Designing a nanobody against a DUF6504 domain-containing protein

The target was a DUF6504 domain-containing protein from Actinomycetota. Its binding site lay mostly on beta strands, with some loop residues, and mixed nonpolar, aromatic and charged side chains. All structures and binding outcomes here were computed, and none was measured in the laboratory.

Target sequence: MVTLIEEPVDVSAVFRGGRLRPTAFLWRGRRYDIRRVLGTYRLLKGRYLELHYSVMSDNPEVYELRFSTEGMSWSLVRVHSEG

Starting nanobody sequence: EVQLVESGGGLVQAGGSLRLSCAASGRTFSRYNMGWFRQAPGKERTFVARILAIRGITYYADSVKGRFTISRDNAKNTVYLQMNSLKPEDTAIYYCAAYDPENLDDYPEYWGQGTQVTVSS

Backbone model:
Amino acid sequence: MVTLIEEPVDVSAVFRGGRLRPTAFLWRGRRYDIRRVLGTYRLLKGRYLELHYSVMSDNPEVYELRFSTEGMSWSLVRVHSEG
Amino acid sequence: EVQLVESGGGLVQAGGSLRLSCAASGRTFSRYNMGWFRQAPGKERTFVARILAIRGITYYADSVKGRFTISRDNAKNTVYLQMNSLKPEDTAIYYCAAYDPENLDDYPEYWGQGTQVTVSS
Repeated sequence: MVTLIEEPVDVSAVFRGGRLRPTAFLWRGRRYDIRRVLGTYRLLKGRYLELHYSVMSDNPEVYELRFSTEGMSWSLVRVHSEG
Repeated sequence: EVQLVESGGGLVQAGGSLRLSCAASGRTFSRYNMGWFRQAPGKERTFVARILAIRGITYYADSVKGRFTISRDNAKNTVYLQMNSLKPEDTAIYYCAAYDPENLDDYPEYWGQGTQVTVSS
């Protein structure tokens, strides 16, 4: 099941080897430590780059985070749940 | 090291369908995120679709959503791209790609040779 969220979130991230990597996010008052990054991709939106991260925390949900270079801001785009 | 070989390209009329296959050999296929990219003449290679190794989660470029479906068969070490409702603007060389599971880089590490898809009106 896929749930569209599209909400801003606060993200802790590091730069490692010149690449931005999220480490945790805050969503609706709850902290989600990122245990695994399952995949990343880039999307060009107009002249601005979006960086997408599919991540898992301590539960079976997969969270898609987006970093927009237009606003230098993070959002939770969608959540993938097992049925 | 992974080697990727695409097949299934060809000439098709607009509105038609094609199914591309990508056979992977070498290392453990089931750990790789896989993707399809395409390159039209004189343009840069662009993203089409991606399927994750875990949970088979799929992503599509906006231009192909609803028309293209990526899938994988780990038993056959194969990834597929089902292309329906084809348009002339889908004409391109289509490349299979694999993302290194040990590298968190969002750039594919391994690429196939490509297969030509030509959609005529």

Residues were numbered sequentially along each chain, without an antibody numbering scheme. The nanobody approached through its three binding loops, CDR1, CDR2 and CDR3. Every substitution was made in the nanobody, and each variant was built on and compared with the best design so far, called the working design.

When it came to Asn33 to Gly in CDR1 with Asp105 to Glu in CDR3, predicted binding got worse. Asn33 had hydrogen-bonded to the backbone of target Leu38, and Asp105 had formed a salt bridge with target Arg19. The variant could not be placed reliably on the target, so its contacts were unknown, and neither substitution could be blamed alone.

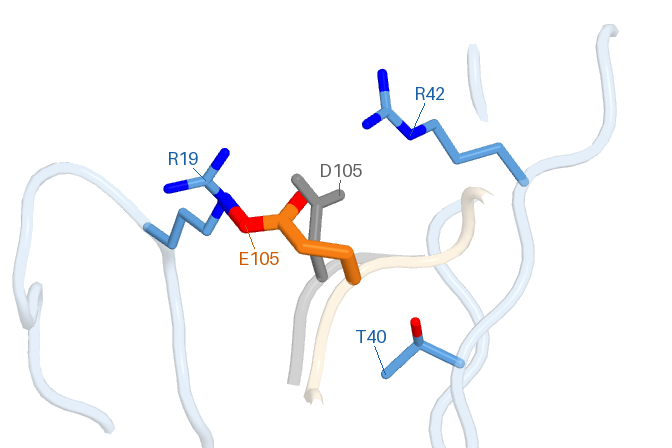
Asp105 to Glu near target Arg19, Thr40 and Arg42, with the old side chain gray, the new one orange and target residues blue. These views use one predicted model apiece and draw its polar contacts as dashes; the discussion ignores those that don't recur across predictions.

Swapping Arg50 to Ala in CDR2 left the nanobody a far stronger predicted binder. Arginine had rested against target Tyr41, whereas alanine made no consistent contact. However, framework Phe47 now reached that tyrosine, and the CDR3 backbone gained hydrogen bonds to target Thr40 and Arg42. Removing a long, charged side chain probably let the surfaces settle together. Ala50 entered the working design.

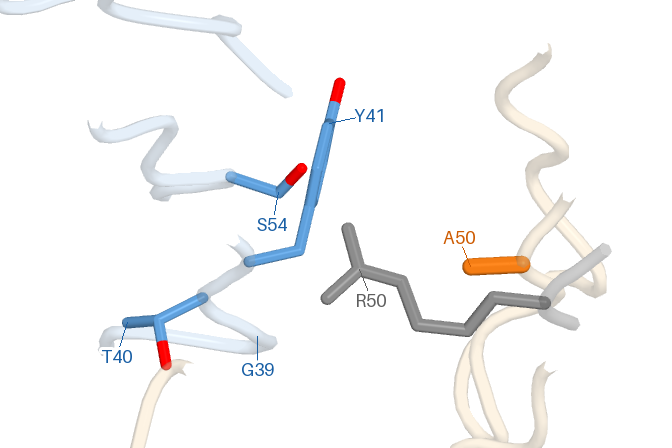
Arg50 to Ala beside target Thr40, Tyr41 and Ser54.

The predicted effect of Arg55 to Gly in CDR2 was strongly detrimental. Arginine had formed a salt bridge with target Glu82 and a hydrogen bond to the backbone of target Pro60. Glycine, lacking a side chain, replaced neither. A backbone bond between nanobody Asp106 and target Arg42 also disappeared, suggesting that Arg55 helped steady the wider interface.

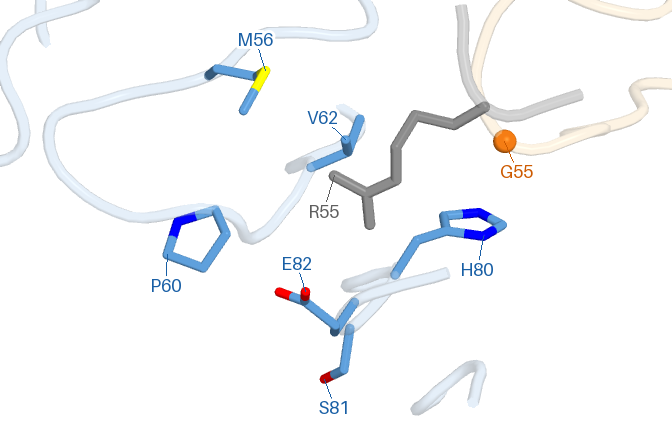
Arg55 to Gly near target Pro60, His80 and Glu82.

The complex carrying Ile54 to Val in CDR2 was predicted to hold about as tightly as the working design. Both side chains lay against target Leu38, so isoleucine's extra carbon apparently added little. Ile54 stayed.

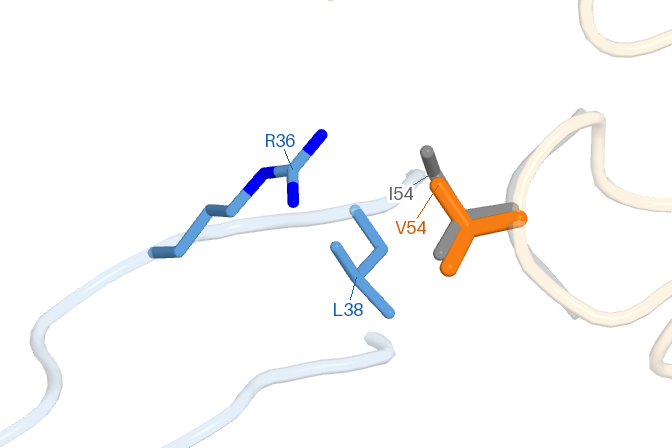
Ile54 to Val beside target Arg36 and Leu38.

Following Tyr59 to Met in CDR2, the target was predicted to be bound better. Tyrosine had touched target Tyr41 and Glu64 and hydrogen-bonded to target Ser54. Methionine gave up that bond, kept the packing and also reached target His52. A good nonpolar fit seemed to matter more here than a hydroxyl group. Met59 was carried forward.

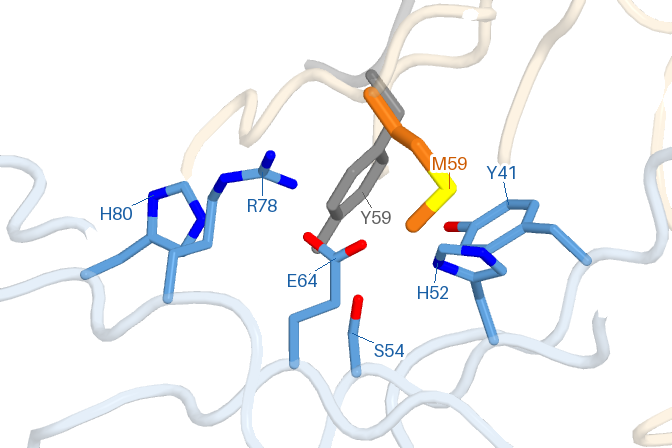
Tyr59 to Met among target Tyr41, His52, Ser54 and Glu64.

Engineered into the working design, Ile57 to Asp in CDR2 with Tyr99 to Leu in CDR3 greatly loosened predicted binding. Ile57 had covered target Val62 and His80, and Tyr99 had leaned on target Tyr41. No dependable arrangement of the complex emerged. Placing a charge on a nonpolar patch and removing an aromatic ring were both plausible causes.

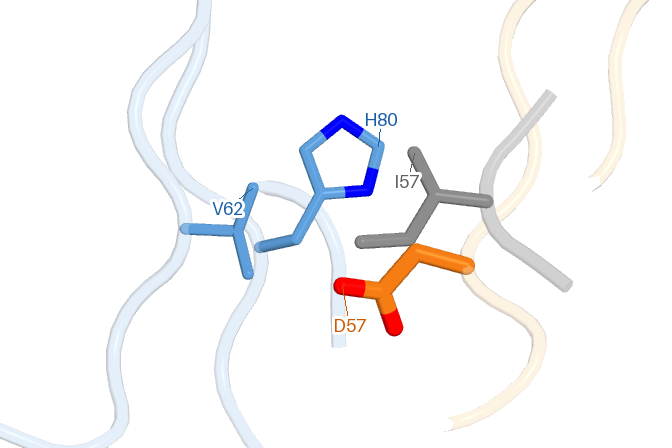
Ile57 to Asp near target Val62 and His80.

When Ile54 to Val was tried again, now alongside Met59, predicted binding stayed about where it was. Valine again preserved the contact with target Leu38, and the working design kept isoleucine.

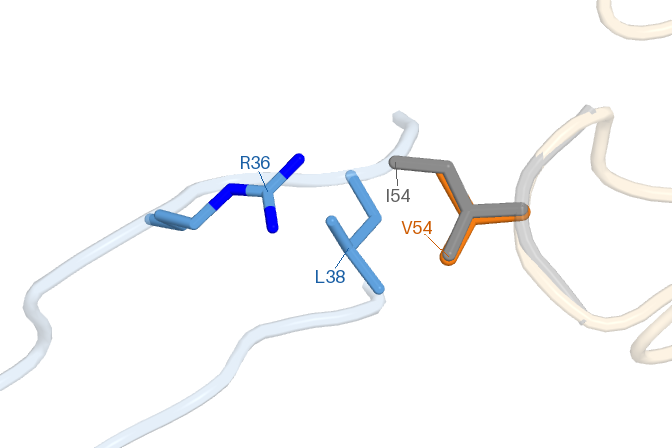
Ile54 to Val next to target Arg36 and Leu38.

Swapping Ala50 back to Arg made a far weaker predicted binder. Alanine by now touched target Tyr41. Arginine did too, and even added a hydrogen bond to target Ser54. That bond evidently could not offset the likely cost of fitting a bulky, charged group into this space.

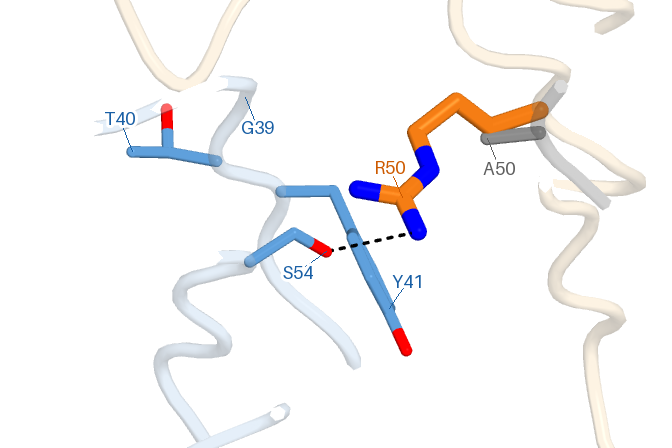
Ala50 to Arg beside target Tyr41 and Ser54.

The computed effect of Asn33 to Pro was unfavorable. Proline only grazed target Leu38 and could not donate asparagine's hydrogen bond to its backbone. Nanobody Met59 gained contact with target Leu43, but nanobody Ile54 left target Leu38, and Asp106 lost its backbone bond to target Arg42. Asn33 may have helped align the loops along this strand.

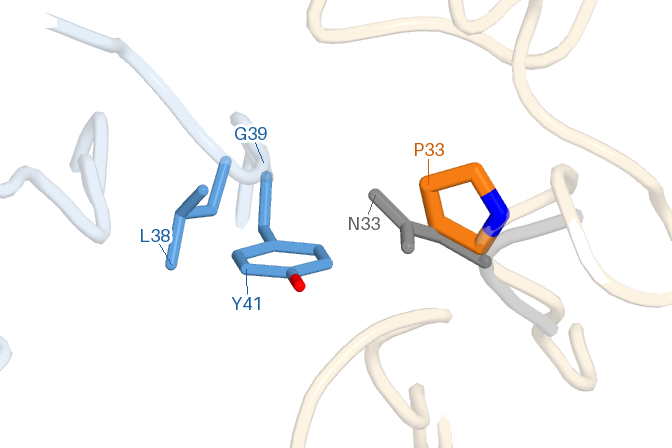
Asn33 to Pro near target Leu38, Gly39 and Tyr41.

The complex carrying Arg55 to Ile was predicted to hold less tightly. Arginine had hydrogen-bonded to the backbones of target Pro60 and His80 and lain against target Glu82. Isoleucine merely brushed target Leu38 and Val62, while neighboring Ile54 lost its packing. Together with the glycine result, this suggested a need for arginine's long reach and polar tip.

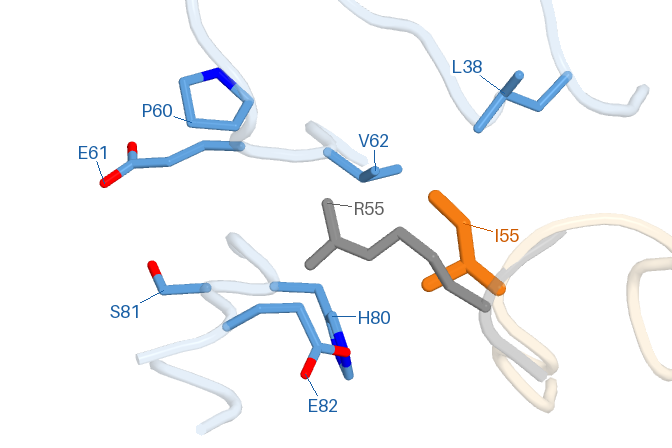
Arg55 to Ile among target Leu38, Pro60, Val62, His80 and Glu82.

Following Tyr99 to Phe with Tyr107 to Glu, both in CDR3, the target was predicted to be bound far worse. Tyr99 had met target Tyr41, but phenylalanine only skimmed target Thr40. Tyr107 had rested on target Arg42, but glutamate found no lasting partner. The backbone of nanobody residues 104 to 106 also lost its hydrogen bonds to target Thr40. The loop had probably shifted, though which substitution moved it was unclear.

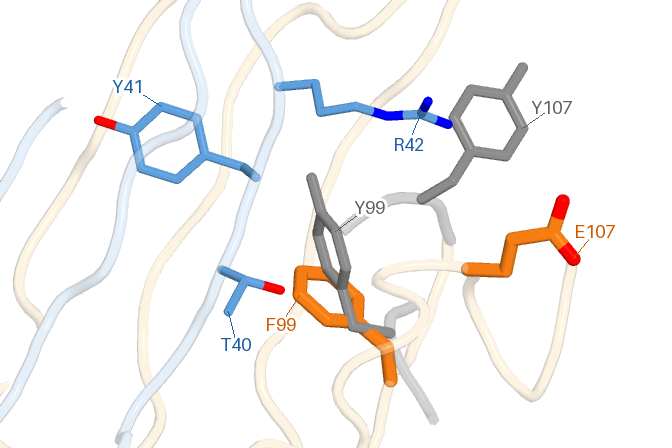
Tyr99 to Phe and Tyr107 to Glu near target Thr40, Tyr41 and Arg42.

Introduced together, Ala50 to Arg and Arg55 to Gly sharply weakened predicted binding. Ala50 had touched target Tyr41, and Arg55 had engaged target Pro60, His80 and Glu82. The variant had no trustworthy placement, consistent with the large predicted loss from each substitution alone.

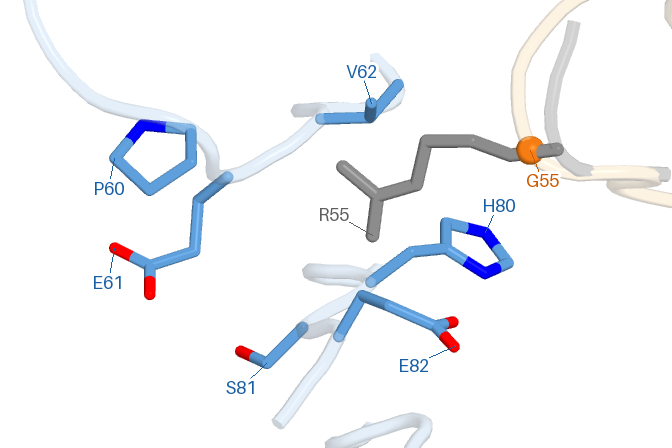
Arg55 to Gly near target Pro60, His80 and Glu82.

As for Ile54 to Phe, predicted binding got better. The ring kept the contact with target Leu38 and extended to target Met56 and Val62, although nanobody Arg55 lost its bond to the backbone of target His80. Isoleucine and valine had apparently been too short to span this hydrophobic patch. Phe54 joined the working design.

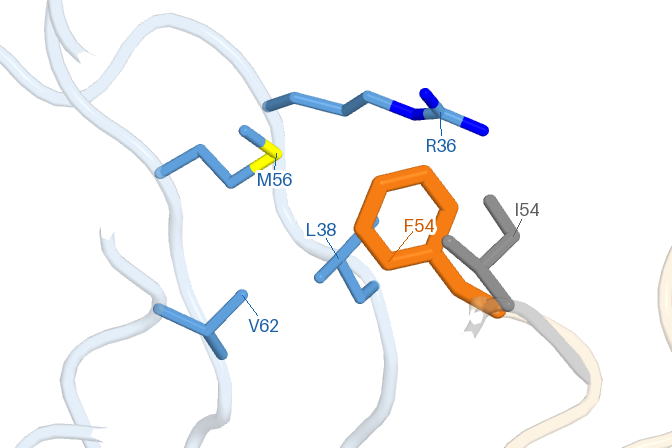
Ile54 to Phe among target Leu38, Met56 and Val62.

Swapping in Tyr99 to Trp with Asp105 to Tyr gave a far weaker predicted binder. Tryptophan lost the contact with target Tyr41 and hardly reached target Thr40. Tyr105 kept a backbone bond to that threonine but traded the salt bridge with target Arg19 for packing. Nanobody Phe47 gained contact with target Tyr41 as Ala50 and Leu52 lost it, and nanobody Leu104 lost its bond to target Thr40. Either substitution could have caused this rearrangement.

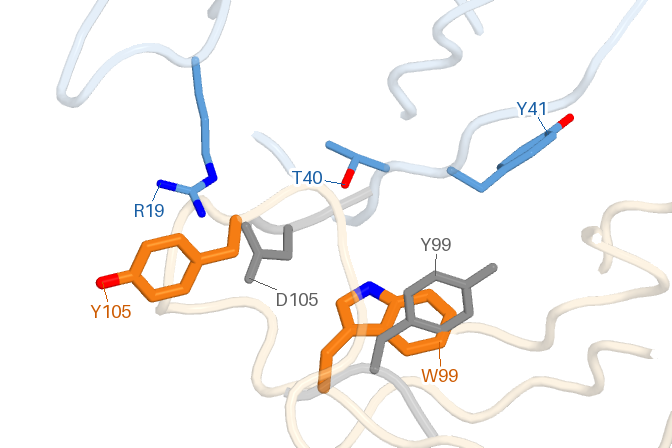
Asp105 to Tyr and Tyr99 to Trp near target Arg19, Thr40 and Tyr41.

The predicted effect of returning Met59 to Tyr was detrimental. Tyrosine kept methionine's contact with target Tyr41, added target Glu64 and restored the hydrogen bond to target Ser54. Nanobody Phe47 reached target Tyr41, but nanobody Ala50 and Leu52 drew away from it, and Leu52 also left target Leu38. Accommodating the hydroxyl may have disturbed the surrounding fit.

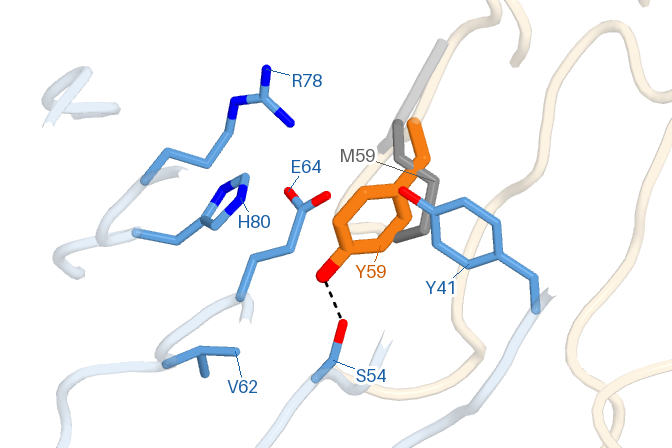
Met59 to Tyr among target Tyr41, Ser54 and Glu64.

The complex carrying Leu52 to Gln in CDR2 with Tyr107 to Glu was predicted to hold more tightly. Leucine had lain against target Leu38 and Tyr41, while glutamine stayed on Tyr41 and hydrogen-bonded to it and to target Ser54. Glu107 replaced packing on target Arg42 with a salt bridge. Nanobody Phe47 and Met59 gained packing, although CDR3 lost backbone bonds to target Thr40 and Arg42. Both new residues suited their polar partners, but their contributions could not be separated. Both were kept.

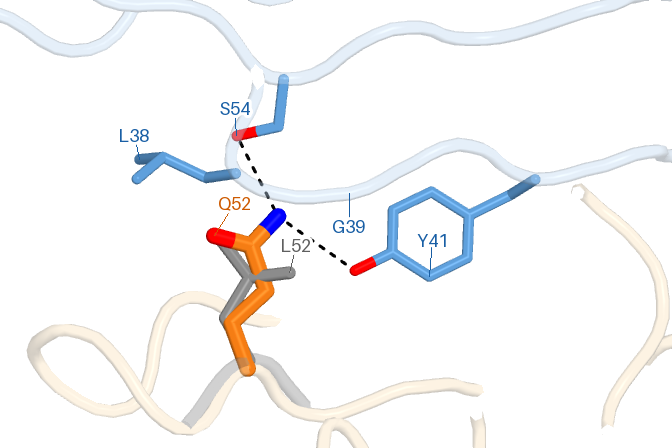
Leu52 to Gln beside target Leu38, Tyr41 and Ser54.

Following Met59 to Phe with Asp105 to Tyr, the target was predicted to be bound better. Phenylalanine, which lacks tyrosine's hydroxyl, kept methionine's contacts with target Tyr41 and Glu64 but not His52. Tyr105 gave up the salt bridge to spread across target Arg19, Arg21, Val37 and Tyr53, and its backbone bonded to target Arg42. Nanobody Leu104 exchanged a bond to target Arg21 for backbone pairing with target Thr40, while Asp106 lost some packing. Broader coverage may have helped, though neither substitution was tested alone. Both were retained.

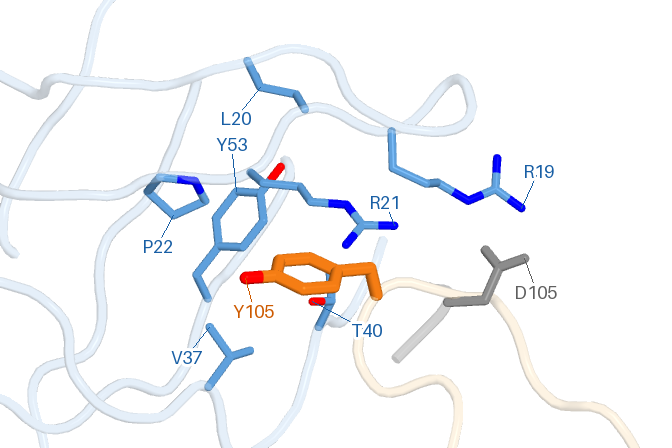
Asp105 to Tyr among target Arg19, Arg21, Val37 and Tyr53.

This variant was the best overall, with a confidently modelled interface and far better predicted binding than the start. It carried the new residues Ala50, Gln52, Phe54, Phe59, Tyr105 and Glu107.

Final nanobody sequence: EVQLVESGGGLVQAGGSLRLSCAASGRTFSRYNMGWFRQAPGKERTFVAAIQAFRGITFYADSVKGRFTISRDNAKNTVYLQMNSLKPEDTAIYYCAAYDPENLYDEPEYWGQGTQVTVSS

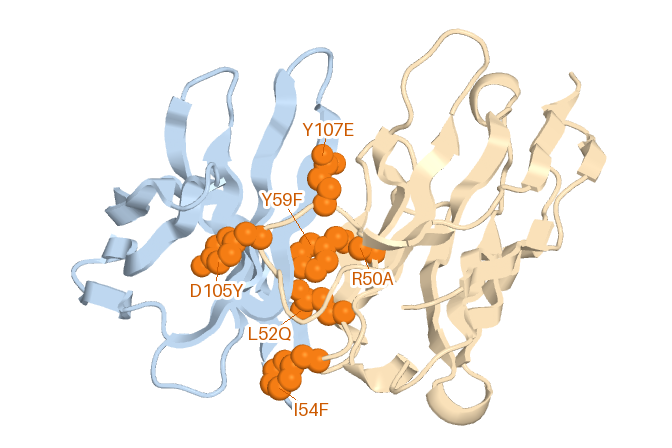
The whole final complex, with the target pale blue, the nanobody pale orange and side chains that differ from the start as orange spheres.

The predictions favored a close fit around target Tyr41, with a small residue at nanobody position 50 and methionine, or possibly phenylalanine, at 59. They favored a large hydrophobic ring at 54 to span target Leu38, Met56 and Val62, arginine at 55 for target Pro60 and Glu82, and asparagine at 33 for the backbone of target Leu38.

The evidence for Gln52, Tyr105 and Glu107 came only from pairs, and the latter two also appeared in variants predicted to bind far worse. Those variants both replaced Tyr99, as did the poorly scoring one that replaced Ile57, so keeping Tyr99 and Ile57 looked prudent. Above all, the predictions argued against arginine at 50, tyrosine at 59, proline at 33, and glycine or isoleucine at 55.